Mutating a minibinder against a GNAT family acetyltransferase

The target, a GNAT family acetyltransferase from Labedaea rhizosphaerae: MLQAVFDGLSPLSRHRRFHGPMPVLTRLAKQRLAAVDGREHLAFAAFAGTRAIGIARLVATGDQAGELAGELAVEVVDAWHRRGVGTRLARAVVARGCLLGYREFAADVLAENRAVQALFRKVFGDVAVAVDGWELRLTARLADRTCAA

The starting binder, 77 residues long: NENFISEEQFKDFAEELEKHGGSLYEIFYSDDDGKLVSAENNYLILEFNPDADIDDIQEVLADFEELIKESLLKALQ

Computed backbone of the complex, before any changes:
Amino acid sequence: MLQAVFDGLSPLSRHRRFHGPMPVLTRLAKQRLAAVDGREHLAFAAFAGTRAIGIARLVATGDQAGELAGELAVEVVDAWHRRGVGTRLARAVVARGCLLGYREFAADVLAENRAVQALFRKVFGDVAVAVDGWELRLTARLADRTCAA
Amino acid sequence: NENFISEEQFKDFAEELEKHGGSLYEIFYSDDDGKLVSAENNYLILEFNPDADIDDIQEVLADFEELIKESLLKALQ
Repeated sequence: MLQAVFDGLSPLSRHRRFHGPMPVLTRLAKQRLAAVDGREHLAFAAFAGTRAIGIARLVATGDQAGELAGELAVEVVDAWHRRGVGTRLARAVVARGCLLGYREFAADVLAENRAVQALFRKVFGDVAVAVDGWELRLTARLADRTCAA
Repeated sequence: NENFISEEQFKDFAEELEKHGGSLYEIFYSDDDGKLVSAENNYLILEFNPDADIDDIQEVLADFEELIKESLLKALQ
């Protein structure tokens, strides 16, 4: 515990704050923020200290009879993989989307990207998969349920 | 065990984030009962509102990170 805390304050951590992945991910987050409108473009981000370690976005792709469909994208930095960050981000943005009328969610992923496929199943349960070459289109639909916080 | 971040400090943090377009959604503490045991695995999730200013949000996060570090260092004394 003590060493892990103080290792986070090492000269290397300070150097990364100025020149490392944190500035790059911050730049990507700025690009995503330009499109956020709270309705057709939603974004949630995870931060460890000041470092953005993950982002989830929901972008509207259709509206039929008051039901929105959206494209879900989740990105988590390598160092934070398999710690539940992606699942928590996805659940957060899906919960907000549910309140706004989203009922269908899709993602295009490389067939080899098993992590995103597993994430979809954790968040939605039943997931439809359509194969298109080296990519998969994942589709999931929220059942009639109360949007959870 | 003592809370090292007062309710007022936490409320101020959330309000300052909100001013810059960051709505605090969840704070995740690694594998404890809600106490600050390991800064290495702690993170938070926020929602970006329209016109969010990520530079200002990161400044608020830096202030909060310093507050947490000070509280953890005191607990280790």

The site centers on a target strand running from A43 to A48, flanked by L33 on one helix and V85, R88, L89, A92 and R96 on another. The binder's second strand pairs with it, while the first strand and second helix add side-chain contacts. Every structure and binding outcome here is computed, not measured. Each round is compared with the parent sequence, the best design so far. Residues belong to the binder unless marked as the target's.

Round 1 tests I45D+N49M+L61V+E65T. I45 rests against target F44, A46, R88 and L89, and L61 against target F47 and T50; N49 and E65 only graze the surface. The predicted effect is strongly negative, and no reliable complex emerges. Burying aspartate among mostly nonpolar groups is a plausible cause, though the other mutations may contribute.

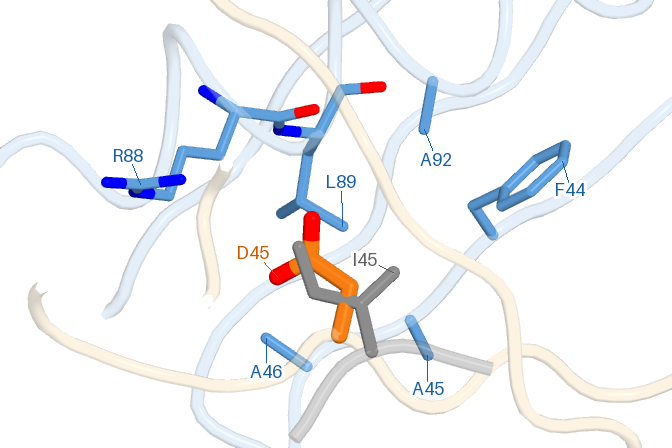
I45D laid onto the parent's pose near target F44, A46, R88 and L89, with the old side chain gray, the new one orange and target residues blue. Throughout, dashed lines are the polar contacts of just the one model drawn; only those that persist from model to model count as bonds in the text.

Round 2 makes F28D+I45V+I54Q+L73V. Besides I45, this alters F28, which lies against target R88, and I54, which meets target K30 and L33. L73 has no lasting contact. The set is predicted to be severely damaging, leaving the binding mode unresolved. Less hydrophobic surface at positions 28, 45 and 54 could explain it.

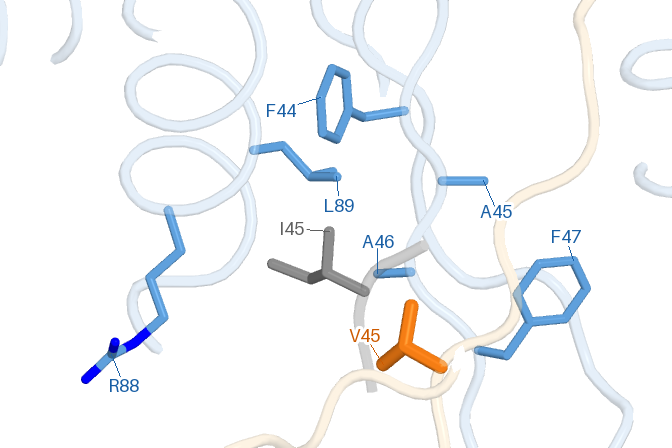
I45V laid onto the parent's pose among target F44, A46, R88 and L89.

Round 3 brings L46T+L76V. L46 pairs its backbone with target A45 and leans on target F47, while L76 is outside the interface. The pair is predicted to be neutral. T46 keeps both interactions, probably because a small, beta-branched residue suits a strand.

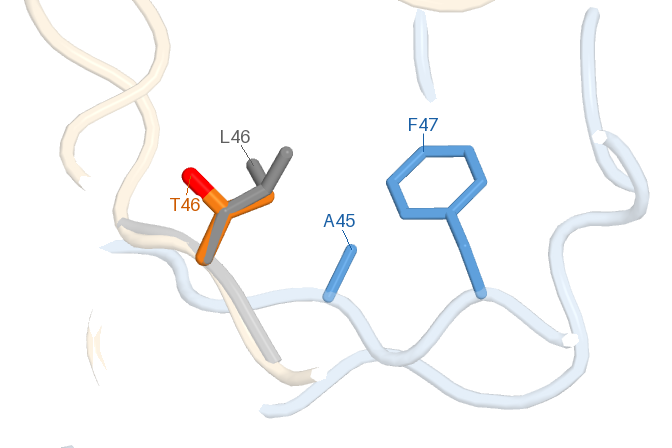
L46T beside target A45 and F47.

Round 4 combines E40I+L44M+I45W+E47L. E40 brushes target W80, L44 backbone-bonds to and lies against target F47, I45 faces target F44 and L89, and E47 touches target F44 and forms a salt bridge with target R96. The combination is computed to be highly unfavorable, with no trustworthy placement. Tryptophan may be too large for the space at position 45, and leucine cannot make the salt bridge.

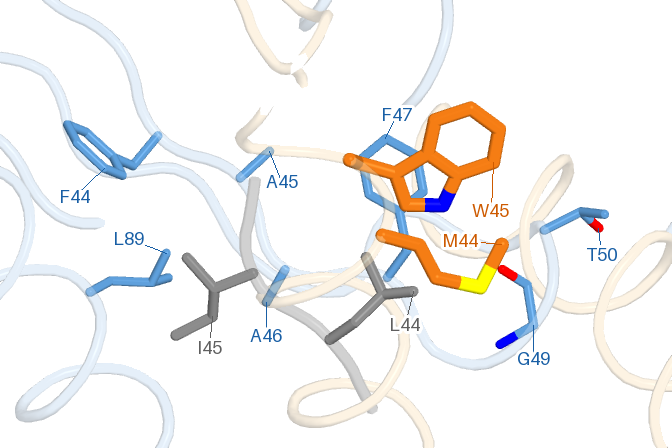
I45W and L44M laid onto the parent's pose near target F44, A46, F47 and L89.

Round 5 is E40R+I54N, changing the light contact with target W80 and the packing on target K30 and L33. These mutations are predicted to be strongly deleterious, and the binder finds no convincing position. Asparagine is probably a poor partner for target L33, but arginine at 40 could also be repelled by nearby target R83.

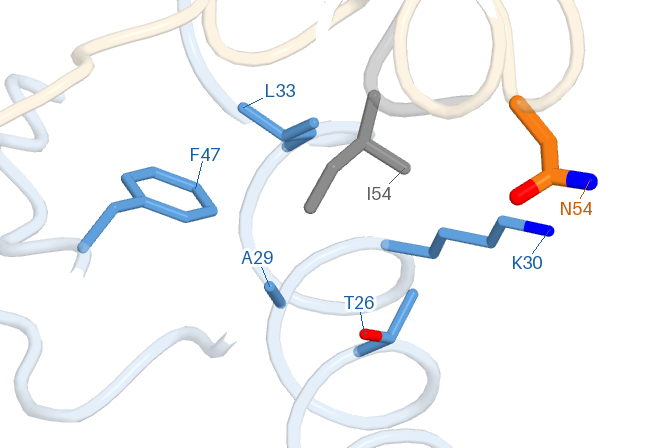
I54N laid onto the parent's pose near target K30 and L33.

Round 6 introduces Y25R+S38A+L44M+L76A. Y25 covers target F44 and A92, L44 sits at target F47, and the others make no persistent contact. The set is predicted to be tolerated. R25 only skims target F44, M44 retains just the backbone bond, and Y43 loses its hydrogen bond to target R88. Those lost contacts seem dispensable here.

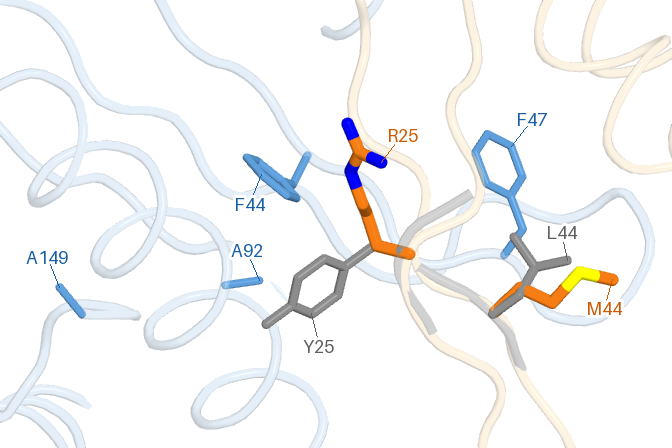
L44M and Y25R with target F44, F47 and A92.

Round 7 tries F48I+N49K+I54V+K69I. F48 touches target L33, A43, A45 and F47 and backbone-bonds to target A43. N49 grazes target V36, I54 meets target K30 and L33, and K69 has no steady partner. Predicted binding is essentially unchanged. I48 gives up only target F47, and V54 keeps its partners, so smaller hydrophobic residues appear sufficient. K49 sits near the like charge of target R96 without an evident net cost.

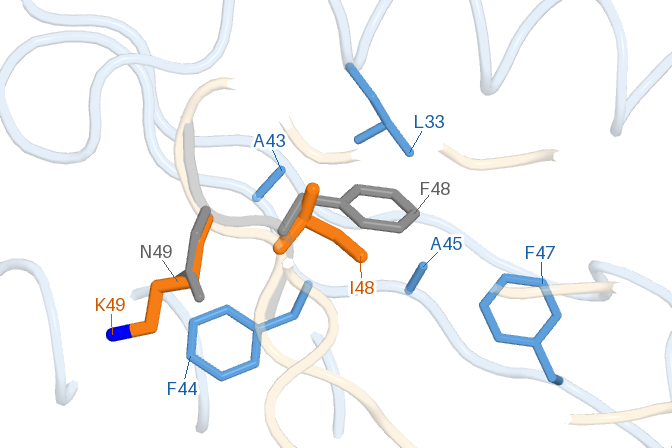
F48I and N49K with target L33, A43, A45 and F47.

Round 8 applies L44Y+E47M+F48D+I54G to residues that contact target F47, R96 and L33, among others. The predicted effect is sharply negative, with no dependable model of the complex. A charge at 48 and no side chain at 54 would both deprive target L33 of nonpolar cover, although neither mutation is isolated.

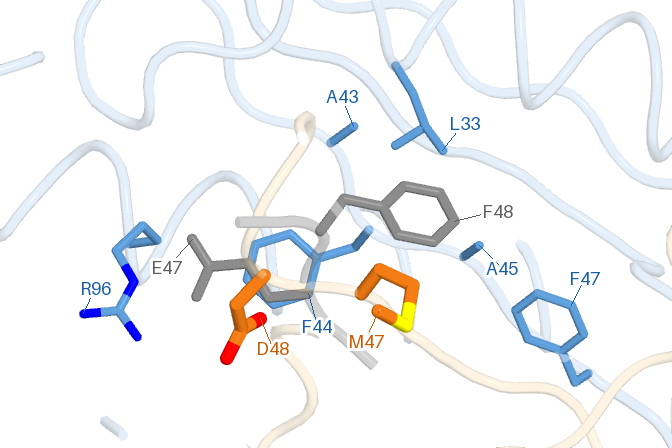
F48D and E47M laid onto the parent's pose near target L33, F44, F47 and R96.

Round 9 makes F28K+L44S+I54A+A62V. The old residues touch target R88, F47, K30 and L33, with A62 just reaching target T50. The set is computed to be very unfavorable. The binder shifts, K28 puts positive charge beside target R88, S44 keeps only its backbone bond, and A54 scarcely reaches target L33. V62 gains packing on target T50, but the hydrogen bonds from Y43 and Q58 disappear. Repulsion and thinner packing probably combine.

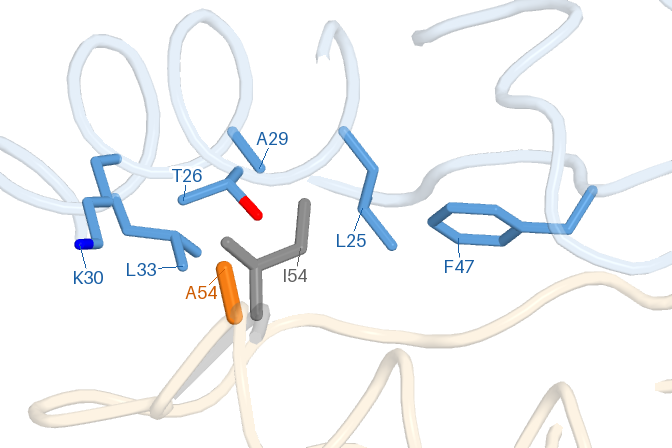
I54A near target K30, L33 and F47.

Round 10 tests Q58K+L73K. Q58 hydrogen-bonds to the backbone of target T50, and L73 makes no stable contact. The pair is predicted to be beneficial and becomes the parent sequence. K58 only brushes target A4 and T50, and K73 stays clear, so the contacts do not explain the gain. Added positive charge on this acidic binder may play a part.

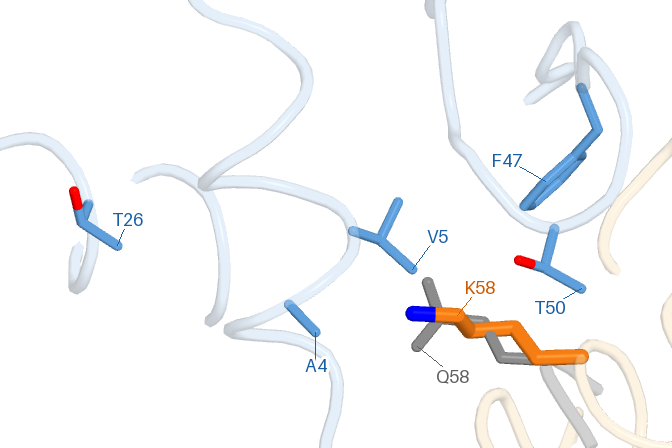
Q58K near target A4 and T50.

Round 11 pairs L46Y+P50R. L46 lies at target A45 and F47, and P50 rests on target D37. The mutations are predicted to be heavily damaging. Y46 keeps the old contacts, but R50 hardly touches target V36 and D37, and I45 loses target A46. The larger ring may disturb the paired strands, or the loop may need proline's rigidity.

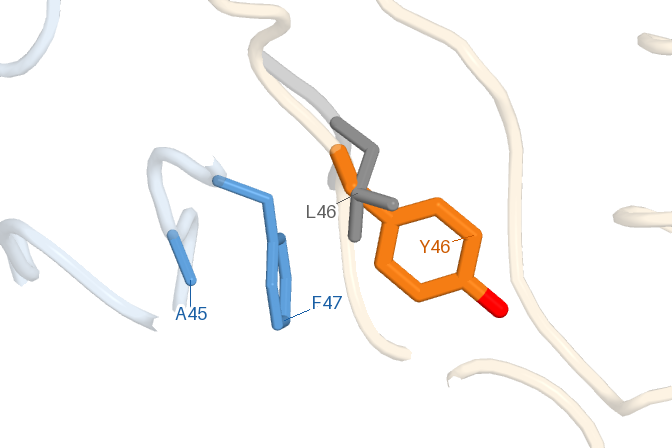
L46Y beside target A45 and F47.

Round 12 brings F28V+N42A+L44V+L46I. F28 contacts target R88, N42 skims target F47, A48 and W80, and L44 and L46 pair with the target strand. The predicted effect is positive, and the parent sequence takes all four mutations. Each position keeps its contacts, and Y43 gains packing on target A46. Valine and isoleucine favor strand geometry and may steady the pairing, though no single mutation can be credited.

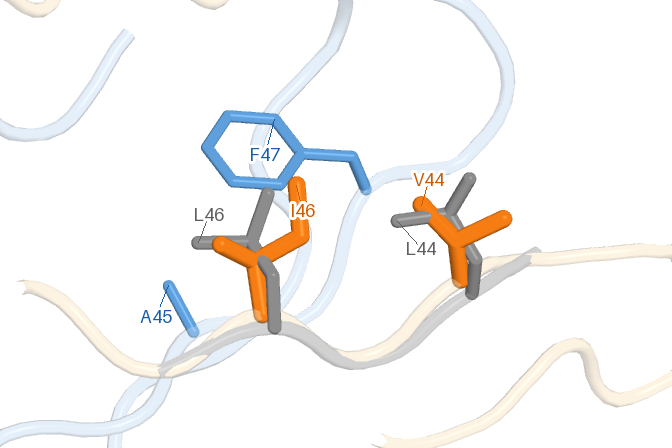
L46I and L44V along target A45 and F47.

Round 13 is S30Y+V44Y+N49L+L61H. S30 and N49 lightly touch target R88 and V36, respectively, V44 backbone-bonds to target F47, and L61 lies against that ring. The set is predicted to be markedly deleterious. Yet Y44 adds packing on target F47 and a hydrogen bond to the target G49 backbone, H61 reaches target T50, and Y43 meets target R88, while Y30 has no steady contact. These gains do not account for the outcome; bulk at 44 or polarity at 61 may disturb the binder's own packing.

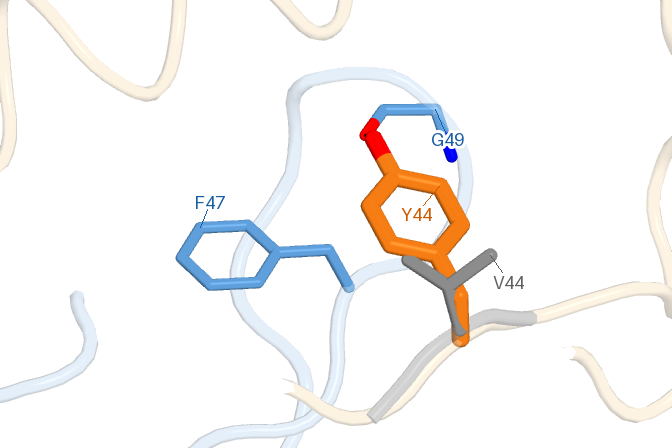
V44Y beside target F47 and G49.

Round 14 tests E47Q+F48A, altering the salt bridge to target R96 and the ring that covers target L33, A43, A45 and F47. The pair is predicted to be tolerated. Q47 retains only target F44, and A48 only its backbone bond to target A43. Neither the bridge nor the ring appears essential, so their removal alone is unlikely to explain rounds 4 and 8.

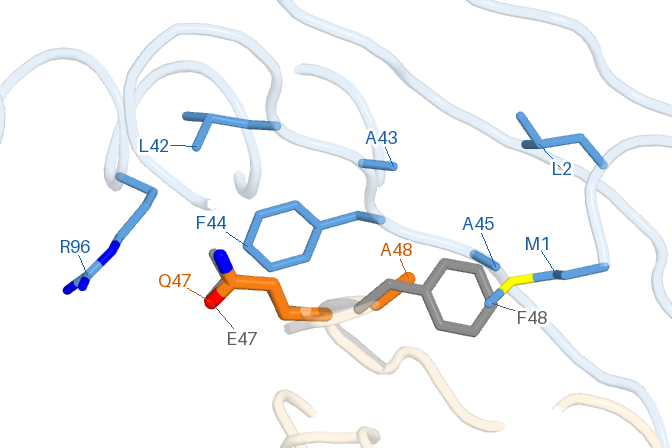
F48A and E47Q with target A43, F44, A45 and R96.

Round 15 combines Y25L+A42R+V44L+L61M. Y25 covers target F44 and A92, A42 grazes target F47, A48 and W80, and V44 and L61 meet target F47. The result is computed to be strongly unfavorable. L25 loses target A92, R42 and L44 add nothing, and M61 extends to target T50. Elsewhere, I45 loses target F44 and E47 its packing on target R96. Since earlier parents carry L44 and round 6 tolerates replacing Y25, positions 42 and 61 are the likelier causes.

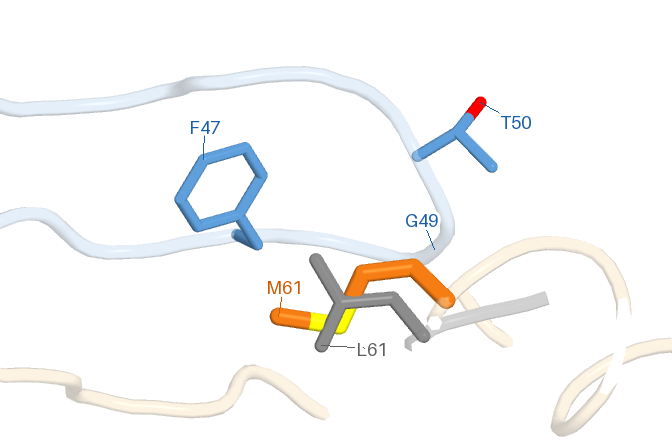
L61M near target F47, G49 and T50.

Round 16 makes Y43W+P50D. Y43 nestles among target A46, A48, I53, W80 and V85, and P50 sits on target D37. The predicted effect is negative. W43 additionally reaches target G84 and R88, while D50 stays against target D37. Neighboring acids and the loss of proline could be responsible, as could an overfilled pocket.

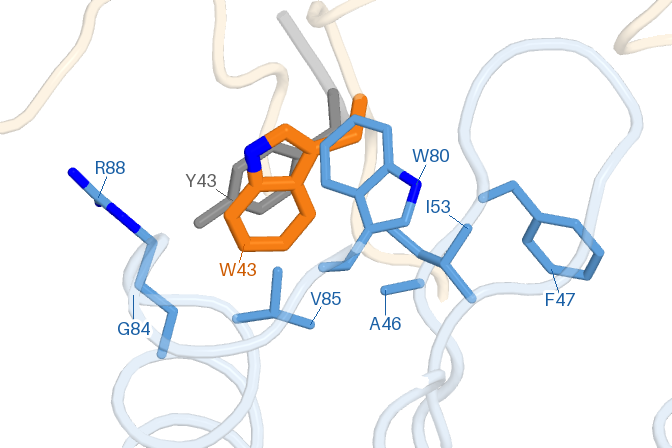
Y43W among target A46, I53, W80, G84, V85 and R88.

Round 17 tries A42D+L61I. A42 is at the fringe of target F47, A48 and W80, and L61 leans on target F47. The pair is predicted to be very damaging. D42 remains peripheral, I61 adds target G49 as E65 loses it, and A52 gains target L33. The contacts offer little explanation, but isoleucine may fit the helix less well, and aspartate may suit these nonpolar surroundings poorly.

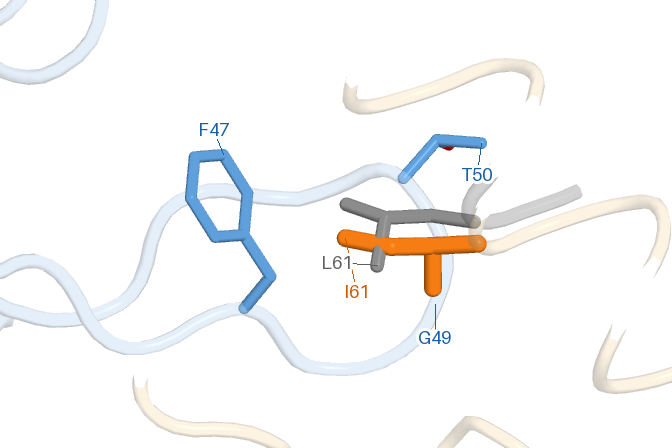
L61I near target F47, G49 and T50.

Round 18 introduces E47M+L61Y. E47 contacts target F44 and R96, and L61 target F47. The mutations are computed to be highly unfavorable. The binder moves: M47 spreads over target L33, V36, F44 and R96 without a salt bridge, and Y61 stays on target F47. F4, F10 and A14 pick up target M22, L25 and R32, while F48 loses target L33 and P50 loses target D37. Either replacement may be pushing the binder into a poorer arrangement.

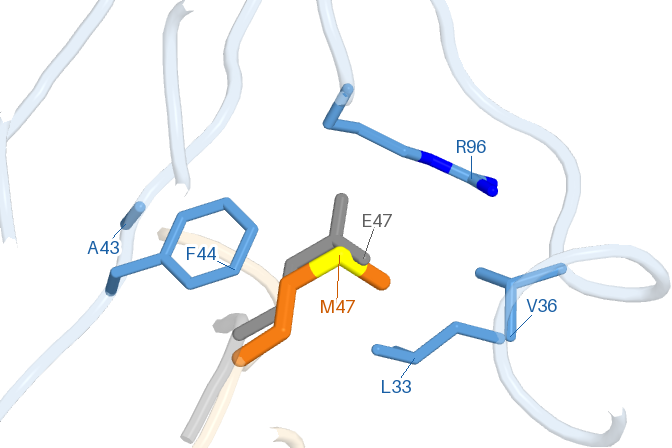
E47M near target L33, V36, F44 and R96, with the old binder laid onto the new pose.

The best design comes from round 12 and carries F28V+N42A+L44V+L46I+Q58K+L73K. Its modeled interface is confident, and its predicted binding is far better than that of the start.

Its sequence: NENFISEEQFKDFAEELEKHGGSLYEIVYSDDDGKLVSAENAYVIIEFNPDADIDDIKEVLADFEELIKESLKKALQ

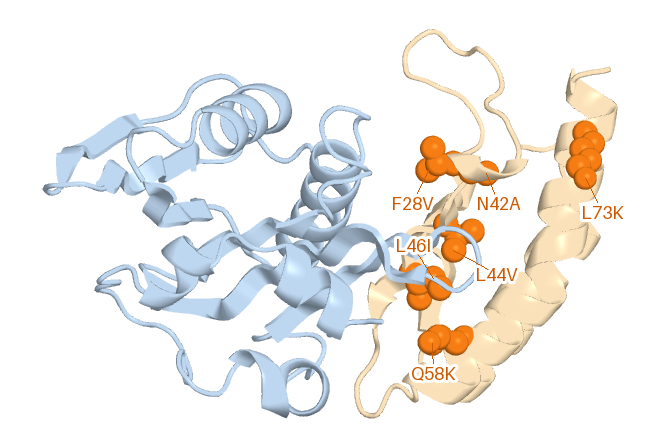
The whole final complex, with the target pale blue, the binder pale orange and side chains that differ from the start as orange spheres.

For this target, the predictions favor a strand whose positions 44, 46 and 48 backbone-bond to target F47, A45 and A43, with compact side chains such as V44 and I46. They favor tyrosine at 43 in the pocket by target W80 and V85, isoleucine at 45 against target F44 and L89, isoleucine or valine at 54 against target L33, leucine at 61 on target F47, and proline at 50. Every variant replacing I45, P50 or L61 fares worse, though always alongside other mutations.

Around that core, the preferred designs have a nonpolar residue at 28, alanine at 42, glutamate or glutamine at 47, and lysines at 58 and 73. Position 48 accepts nonpolar residues as small as alanine. The predictions argue against charges at 28, 42, 45 and 48, large rings at 44 to 46, hydrophobic residues at 47, and polar or tiny residues at 54. Extra contacts alone are no guarantee of better predicted binding.